Changing a nanobody against a YceD family protein

The target, a YceD family protein from Phenylobacterium sp.: MSDPWNRIVKLHEVSRGPLKLTLEAGGAERADIARRLDLESLSSFRAEIVAAPWLDGLELSGRFDATVEQICGVSLEPFEASVTGDIAVRIVPAGSAHAPPPEEGDLEFDADSPDAPDVIADDAVNIAEYLVEHLSLELDPFPRKPGVTFDYAPPTEGLSPFAALRKLVEPKA

The starting nanobody: EVQLVESGGGLVQAGGSLRLSCVASGIGSLSIVMAWYRQPPGNERDWVATIFPTGPTYADSVKGRFTVSRDNAKNTLYLQMNSLEPEDTATYYCWDIFGDIWGQGTLVTVSS

Predicted structure:
């Protein structure tokens, strides 16, 4: 059974100004997120978010923290890591005059231009899905347990076949 | 603890301008998201503007007339109010949203 994390804000909820939201994923929701993000576990995932009116849509701004368990790519042991990140997303409804179609905009990103807003199909924004997406972007793609390195030296007990072969191919001086 | 103190309110004639300031004092600084609200006499507090790191957003009733800005070096939030109307008469408050801290307010009266 899927238990996706949802926190829906409708556009009318911010019509009278910003909302401060504190979110925390529950056990079933964290299990679903861990499966989706290929984590061994997700023991906490919390956020403080402000949702405020922006044009005919809204803006999300805030921060999150999570405690994840991953498998060390070197030792293959599970380990915990703390992950933090920020959110800043602008959102408009479908049909908004501020929703740029792809062909109207320059496909090159100007360093001085703000990112185009996301477009939603109706009047509702799922803040939790934005949080999961941003958590995914903050994960280390090559997780390593602290104190473990990749430069493993081979054992020197007895001669390896490569050591013996190397002596045979050494150049003659 | 951070405390917020608004200033710059007063009596102004319709069509005039005022600049409000909100100064954070004590330990700490303004949060990354700050807002202005106003409470007209005998009414509920209404949202005026919010400022994010990405820029400001405004209530429809003040768009084009009010400009919010901040000076982080001075730990100060500003509200420039132009083309004031009698309907802008209110006590104006700043709000540090993440800190959930309000100022004491500054009264703006716009006479016709």
């Amino acid at each position: 059974m899927s238990d996706p994390w949802n926190r829906i804000v409708k556009l009318h909820e911010v019509s009278r100004g910003p909302l401060k939201l504190t979110l925390e994923a529950g056990g079933a929701e964290r299990a679903d997120i861990a499966r989706r993000l290929d984590l061994e576990s997700l023991s906490s995932f919390r956020a403080e978010i402000v949702a405020a009116p922006w044009l005919d849509g809204l803006e999300l701004s805030g921060r999150f923290d999570a405690t994840v368990e991953q498998i060390c790519g070197v030792s293959l042991e599970p380990f915990e890591a703390s992950v933090t990140g920020d959110i800043a997303v602008r959102i408009v409804p479908a049909g908004s005059a501020h929703a740029p179609p792809p062909e109207e905009g320059d496909l090159e990103f100007d360093a001085d231009s703000p990112d185009a807003p996301d477009v939603i199909a109706d009047d509702a924004v799922n803040i939790a899905e934005y949080l999961v997406e941003h958590l995914s972007l903050e994960l280390d793609p090559f997780p390593r347990k602290p104190g473990v390195t990749f430069d493993y030296a081979p054992p020197t007990e007895g001669l390896s076949p490569f050591a013996a072969l190397r002596k045979l191919v050494e150049p003659k001086a | 603890e951070v405390q917020l103190v608004e200033s710059g309110g007063g009596l102004v004639q319709a069509g005039g301008s005022l600049r409000l300031s909100c100064v954070a004092s004590g330990i700490g600084s303004l949060s990354i998201v700050m807002a202005w609200y106003r409470q007209p006499p005998g009414n509920e507090r209404d949202w005026v503007a919010t400022i994010f790191p990405t820029g400001p957003t405004y209530a429809d009733s003040v768009k084009g007339r009010f400009t919010v800005s901040r000076d982080n070096a001075k730990n100060t939030l500003y509200l420039q109010m132009n083309s004031l109307e009698p309907e802008d008469t209110a006590t104006y408050y700043c709000w540090d949203i993440f800190g959930d801290i309000w100022g004491q307010g500054t009264l703006v009266t716009v006479s016709s």

The site spans target strand residues Lys20, Glu48 to Val50, Ala52, Pro53, Glu59, Ser61, Gly62 and Ala88 to Arg90, plus loop residues Arg16 to Pro18 and Trp54. Numbering is sequential along each chain, without an antibody scheme. All structures and binding outcomes come from computer prediction, not measurement.

Every round changes the binder and is compared with the running best, initially the starting nanobody.

1. What would you anticipate from tyrosine in place of Phe52, asparagine in place of Thr54, valine in place of Thr57 and alanine in place of Phe98? Prediction: a large decline. No reliable pose emerges. Both phenylalanines, in CDR2 and CDR3, originally rest against target Val50, and both CDR2 threonines make hydrogen bonds, so blame cannot be assigned.

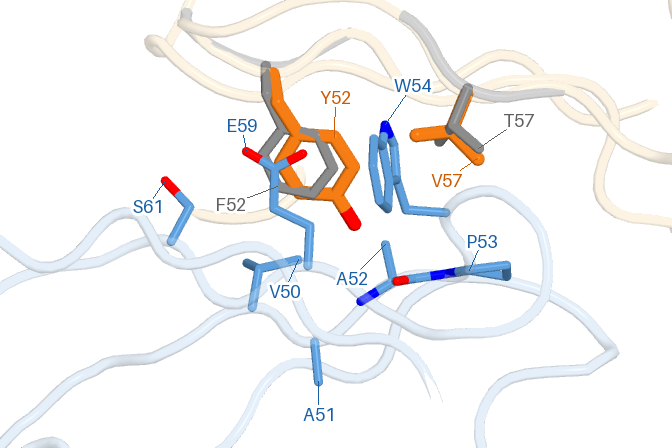
Tyr52 and Val57 overlaid on the earlier pose near target Val50, Pro53 and Glu59, with old side chains gray, new ones orange and target residues blue. Here and below, any dashes link polar atoms that lie close in one sampled model; a bond that most other predictions lack is treated as absent in the text.

2. Is binding damaged by histidine in place of Val33, isoleucine in place of Phe52, aspartate in place of Ile97 and methionine in place of Phe98? Prediction: it is, severely. The model cannot place this variant confidently. Putting a charge where Ile97 meets target Pro18 and Val50 is one possible cost.

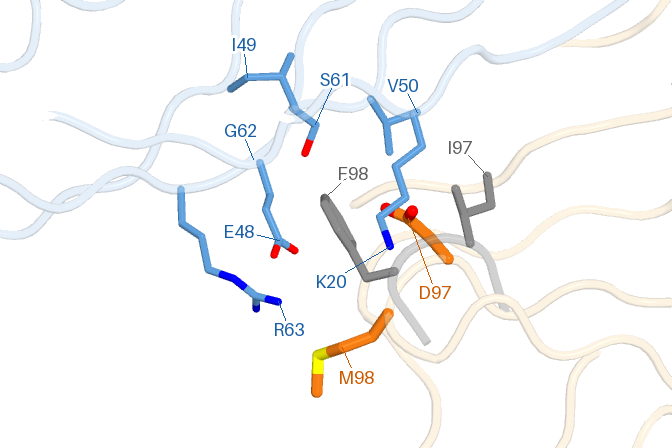
Met98 and Asp97 overlaid on the earlier pose near target Lys20 and Val50.

3. Is the binder improved by tyrosine in place of Phe52, serine in place of Thr57, and histidine in place of both Phe98 and Asp100? Prediction: no, binding worsens greatly. The pose is again uncertain. Polar histidine may poorly replace Phe98 against target Ile49 and Val50, but that change is not isolated.

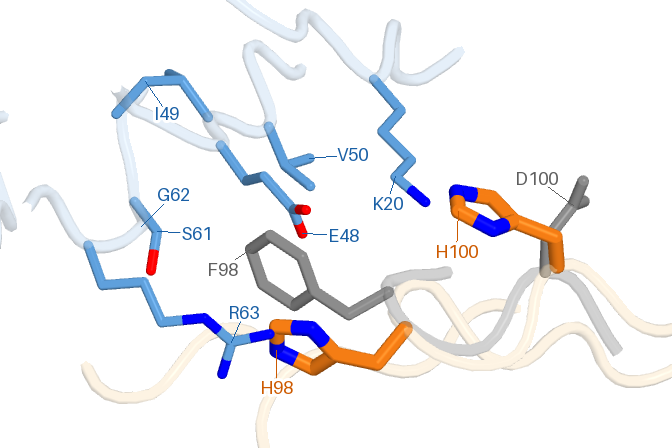
His98 and His100 overlaid on the earlier pose near target Lys20 and Glu48.

4. Should we worry about glutamate in place of Ile32 and leucine in place of Thr54? Prediction: no, binding improves. Leu54 trades threonine's side-chain hydrogen bonds for packing against target Glu59, Ala88 and Arg90, keeping the backbone bond to Arg90. Binder Val33 settles against target Val50. The new packing plausibly outweighs CDR1's Glu32 approaching the like-charged target Asp86, and Phe98 losing its backbone bond to target Lys20. Both changes carry forward.

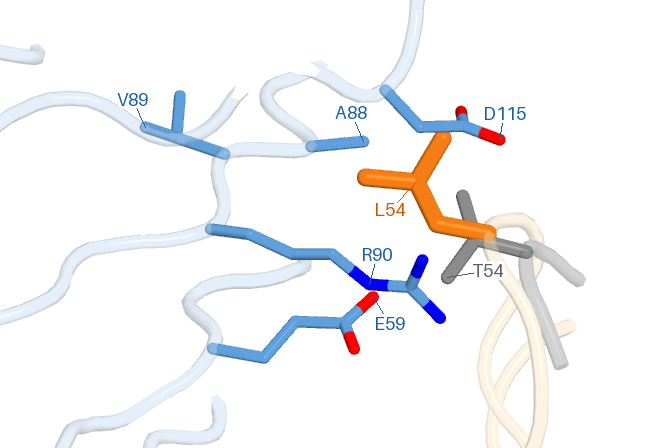
Leucine in place of Thr54, near target Glu59, Ala88 and Arg90.

5. What is the consequence of glutamine in place of Ser29, asparagine in place of Phe52, serine in place of Thr57 and histidine in place of Gly99? Prediction: enhanced binding. Asn52 gives up the ring's packing and hydrogen-bonds to target Glu59, perhaps replacing the partner that glutamate lost in round 4. Ser57 packs less but keeps the bond to target Pro53's backbone, and Phe98 regains its bond to target Lys20. Gln29 and His99 make no lasting contact. All four carry forward, with credit unresolved.

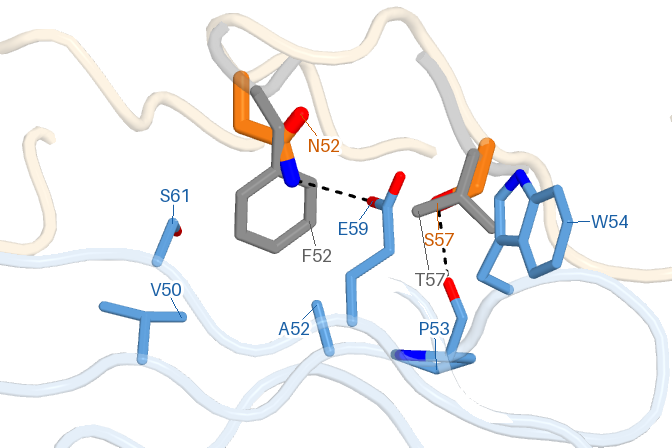
Asn52 and Ser57, near target Pro53 and Glu59.

6. Tighter or looser with valine in place of Leu54 and leucine in place of Ile97? Prediction: much looser. The shorter Val54 no longer reaches target Glu59 or Val89. Leu97 gains a backbone bond to target Lys20 but stops packing against it and Pro18. Both remain nonpolar, suggesting that shape matters.

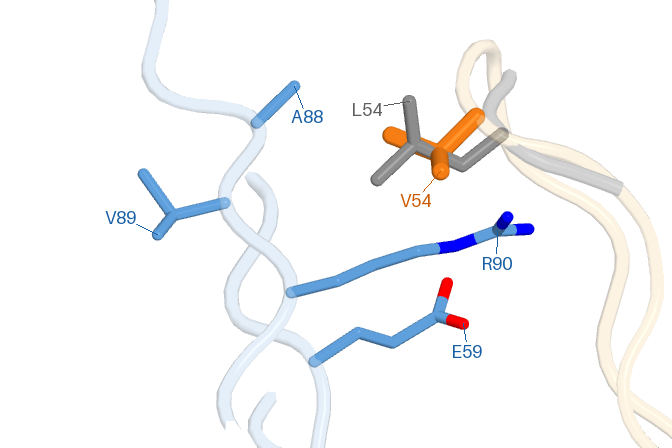
Valine in place of Leu54, near target Ala88 and Arg90.

7. What would you expect from valine in place of Leu54 and glutamate in place of Ser57? Prediction: a large decline. Val54 now touches only target Trp54 and Arg90, without the backbone bond. Glu57 exchanges the bond to target Pro53 for one to Leu55's backbone and packs against Pro53 and Trp54, apparently too little compensation.

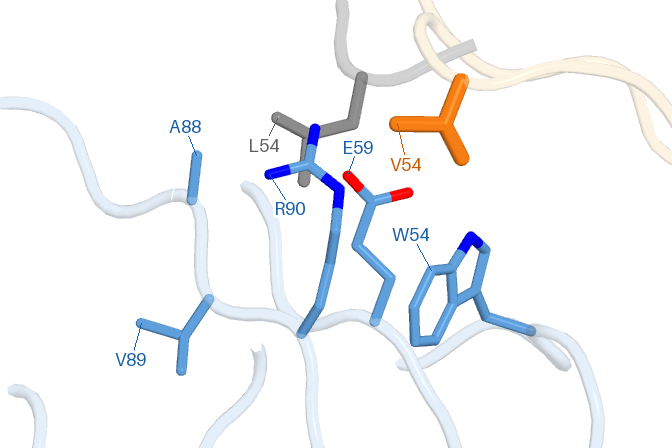
Valine in place of Leu54, near target Trp54 and Arg90.

8. Does isoleucine in place of Phe98 damage binding? Prediction: it does. The backbone bond to target Lys20 survives, but packing against Glu48, Ile49, Val50 and Gly62 disappears. A branched side chain seems unable to cover this strand surface as a flat ring does.

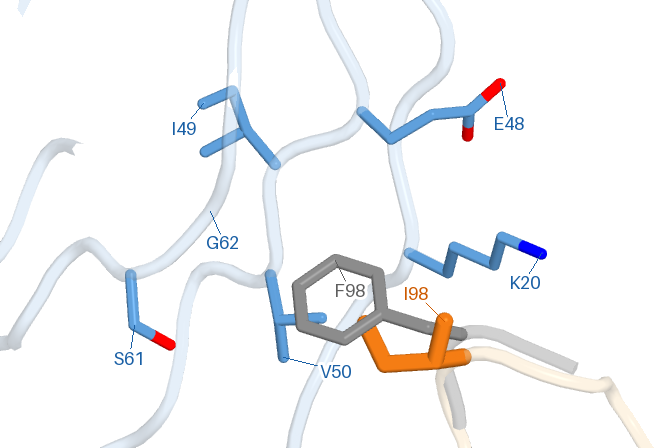
Isoleucine in place of Phe98, near target Glu48, Val50 and Gly62.

9. Does asparagine in place of Ile97 improve the binder? Prediction: no, binding worsens greatly. Asn97 still touches target Val50 but no longer packs against Pro18 or Lys20. It takes over the backbone bond to Lys20 from Phe98, which also loses target Glu48 and Val50. A new salt bridge from binder Asp100 to target Lys20 apparently cannot offset this nonpolar loss.

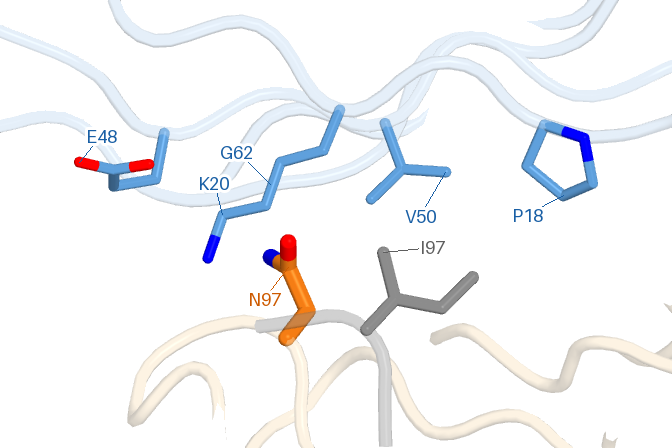
Asparagine in place of Ile97, near target Pro18, Lys20 and Val50.

10. Is serine in place of Asn52 cause for concern? Prediction: no, it enhances binding. Both residues hydrogen-bond to target Glu59, so the contacts do not explain the gain. The smaller donor may simply fit more easily. Ser52 joins the running best.

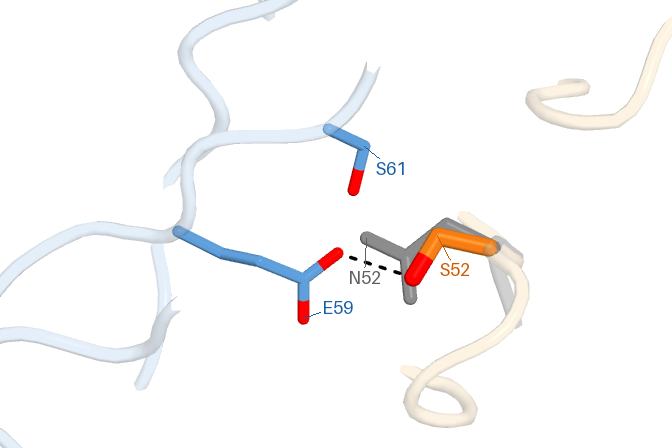
Serine in place of Asn52, near target Glu59 and Ser61.

11. What follows from tyrosine in place of Glu32 and glutamate in place of Leu54? Prediction: greatly reduced binding. Tyr32 only grazes target Ser61 and Gly62. Glu54 forms a salt bridge with target Arg90 but gives up the backbone bond and the packing against Glu59, Ala88 and Val89. Charge pairing seems a poor substitute here.

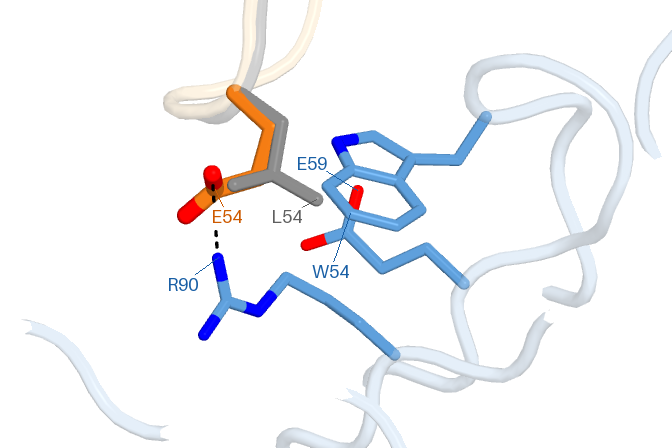
Glutamate in place of Leu54 near target Glu59 and Arg90, with the old binder overlaid on the new pose.

12. Tighter or looser with lysine in place of Glu32, arginine in place of Leu54, isoleucine in place of Pro56 and phenylalanine in place of Ile97? Prediction: much looser. No dependable pose is found. Arg54 could repel target Arg90, and Phe97 could crowd isoleucine's former spot, but neither is tested alone.

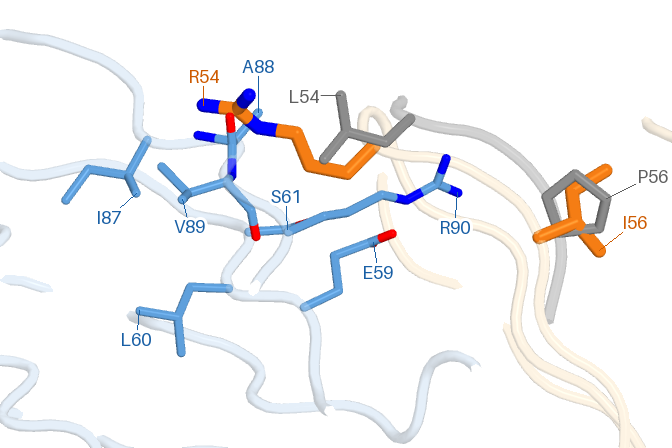
Arg54 and Ile56 overlaid on the earlier pose near target Glu59 and Arg90.

13. What would you anticipate from leucine in place of Thr50 and alanine in place of Leu54? Prediction: a large decline. Leu50 turns light contact with target Pro18 and Ala52 into packing, but little Ala54 retains only target Arg90. CDR3 also adjusts: Phe98 loses target Ile49, while Ile97 gains a backbone bond to target Lys20. Either change could be responsible.

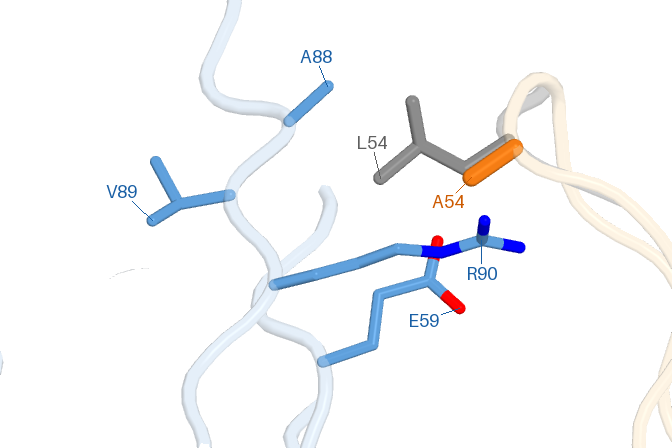
Alanine in place of Leu54, near target Ala88 and Arg90.

14. Does arginine in place of Ser52 damage binding? Prediction: it does, severely. Serine's bond to target Glu59 might suggest a salt bridge, yet no credible pose forms. Arginine's length or charge may be hard to accommodate, since even the bulky Phe52 allows a pose.

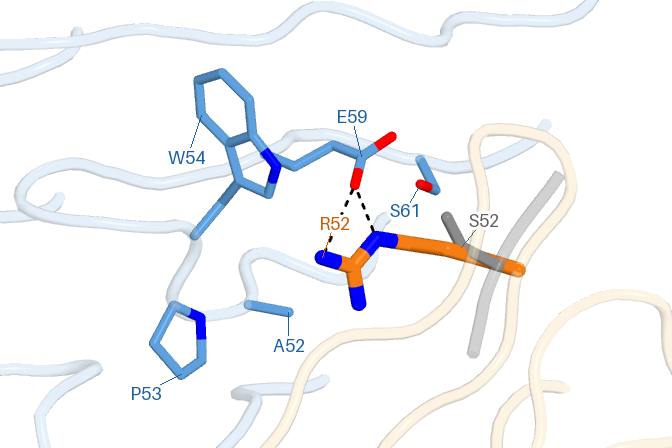
Arginine in place of Ser52, near target Ala52, Glu59 and Ser61.

15. Is the binder improved by valine in place of Phe98? Prediction: no, binding worsens. Like isoleucine, valine keeps the backbone bond to target Lys20 and loses the ring's packing, again pointing to a need for breadth.

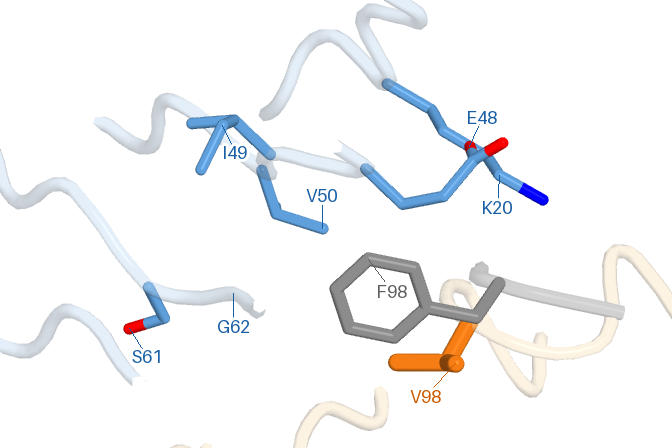
Valine in place of Phe98, near target Lys20, Val50 and Gly62.

16. Should we worry about tyrosine in place of Glu32, serine in place of Ala35, arginine in place of Ser52 and leucine in place of Phe98? Prediction: yes, binding worsens greatly. The variant has no trustworthy pose. Arg52 alone does this in round 14, so little can be learned about the others.

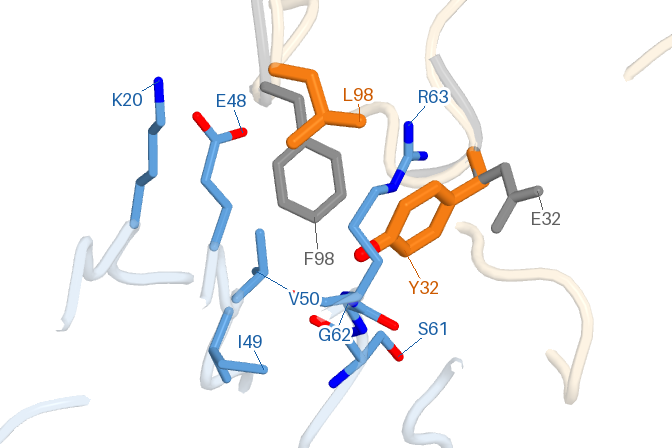
Leu98 and Tyr32 overlaid on the earlier pose near target Val50 and Ser61.

17. What is the consequence of glutamine in place of Leu54 and valine in place of Gly55? Prediction: greatly reduced binding. Gln54 hydrogen-bonds to target Arg90 but loses Glu59, Ala88 and Val89. Val55 gains contact with target Trp54, though replacing glycine may strain CDR2.

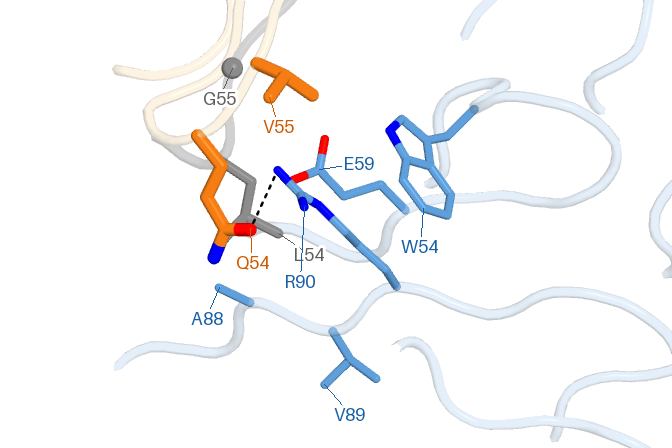
Gln54 and Val55, near target Trp54 and Arg90.

18. Tighter or looser with glycine in place of Leu54? Prediction: looser. Leucine's packing and its bond to target Arg90 vanish, and the backbone bonds to target Trp54 and Glu59 instead. Binder Ser57 and Phe98 gain packing against target Pro53 and Ser61, respectively, which may soften the loss.

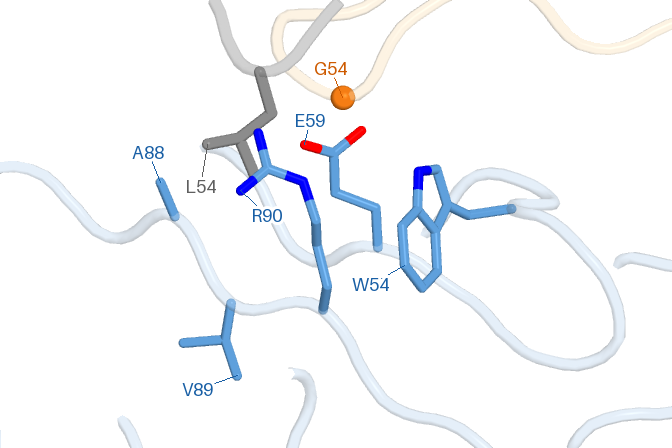
Glycine in place of Leu54, near target Trp54, Glu59 and Arg90.

The overall best comes from round 10 and carries Gln29, Glu32, Ser52, Leu54, Ser57 and His99. It has a confidently modelled interface and far better predicted binding than the start.

Its sequence: EVQLVESGGGLVQAGGSLRLSCVASGIGQLSEVMAWYRQPPGNERDWVATISPLGPSYADSVKGRFTVSRDNAKNTLYLQMNSLEPEDTATYYCWDIFHDIWGQGTLVTVSS

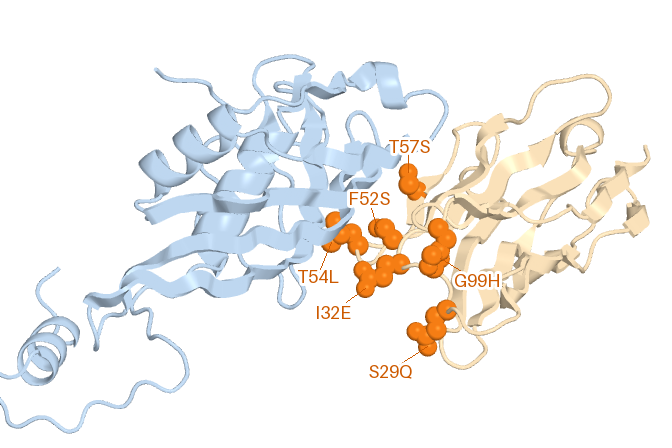
The final complex, target pale blue and binder pale orange, with side chains that differ from the start as orange spheres.

What does this target want? In CDR3, the predictions favor nonpolar Ile97 against target Pro18, Lys20 and Val50, and a broad ring at binder position 98 over target Glu48 to Val50 and Gly62. In CDR2, they favor Leu54 lying across target Glu59 and Ala88 to Arg90, and a small hydrogen-bond donor at binder position 52 for target Glu59. Binder Ser57 suffices to bond with target Pro53's backbone. Framework Tyr37 and Trp47, never varied, rest against target Pro18, while binder Val33 meets target Val50.

The predictions argue against arginine at binder position 52, shrinking Leu54 or Phe98, and trading the packing of Leu54 or Ile97 for polar contacts, even when a salt bridge appears.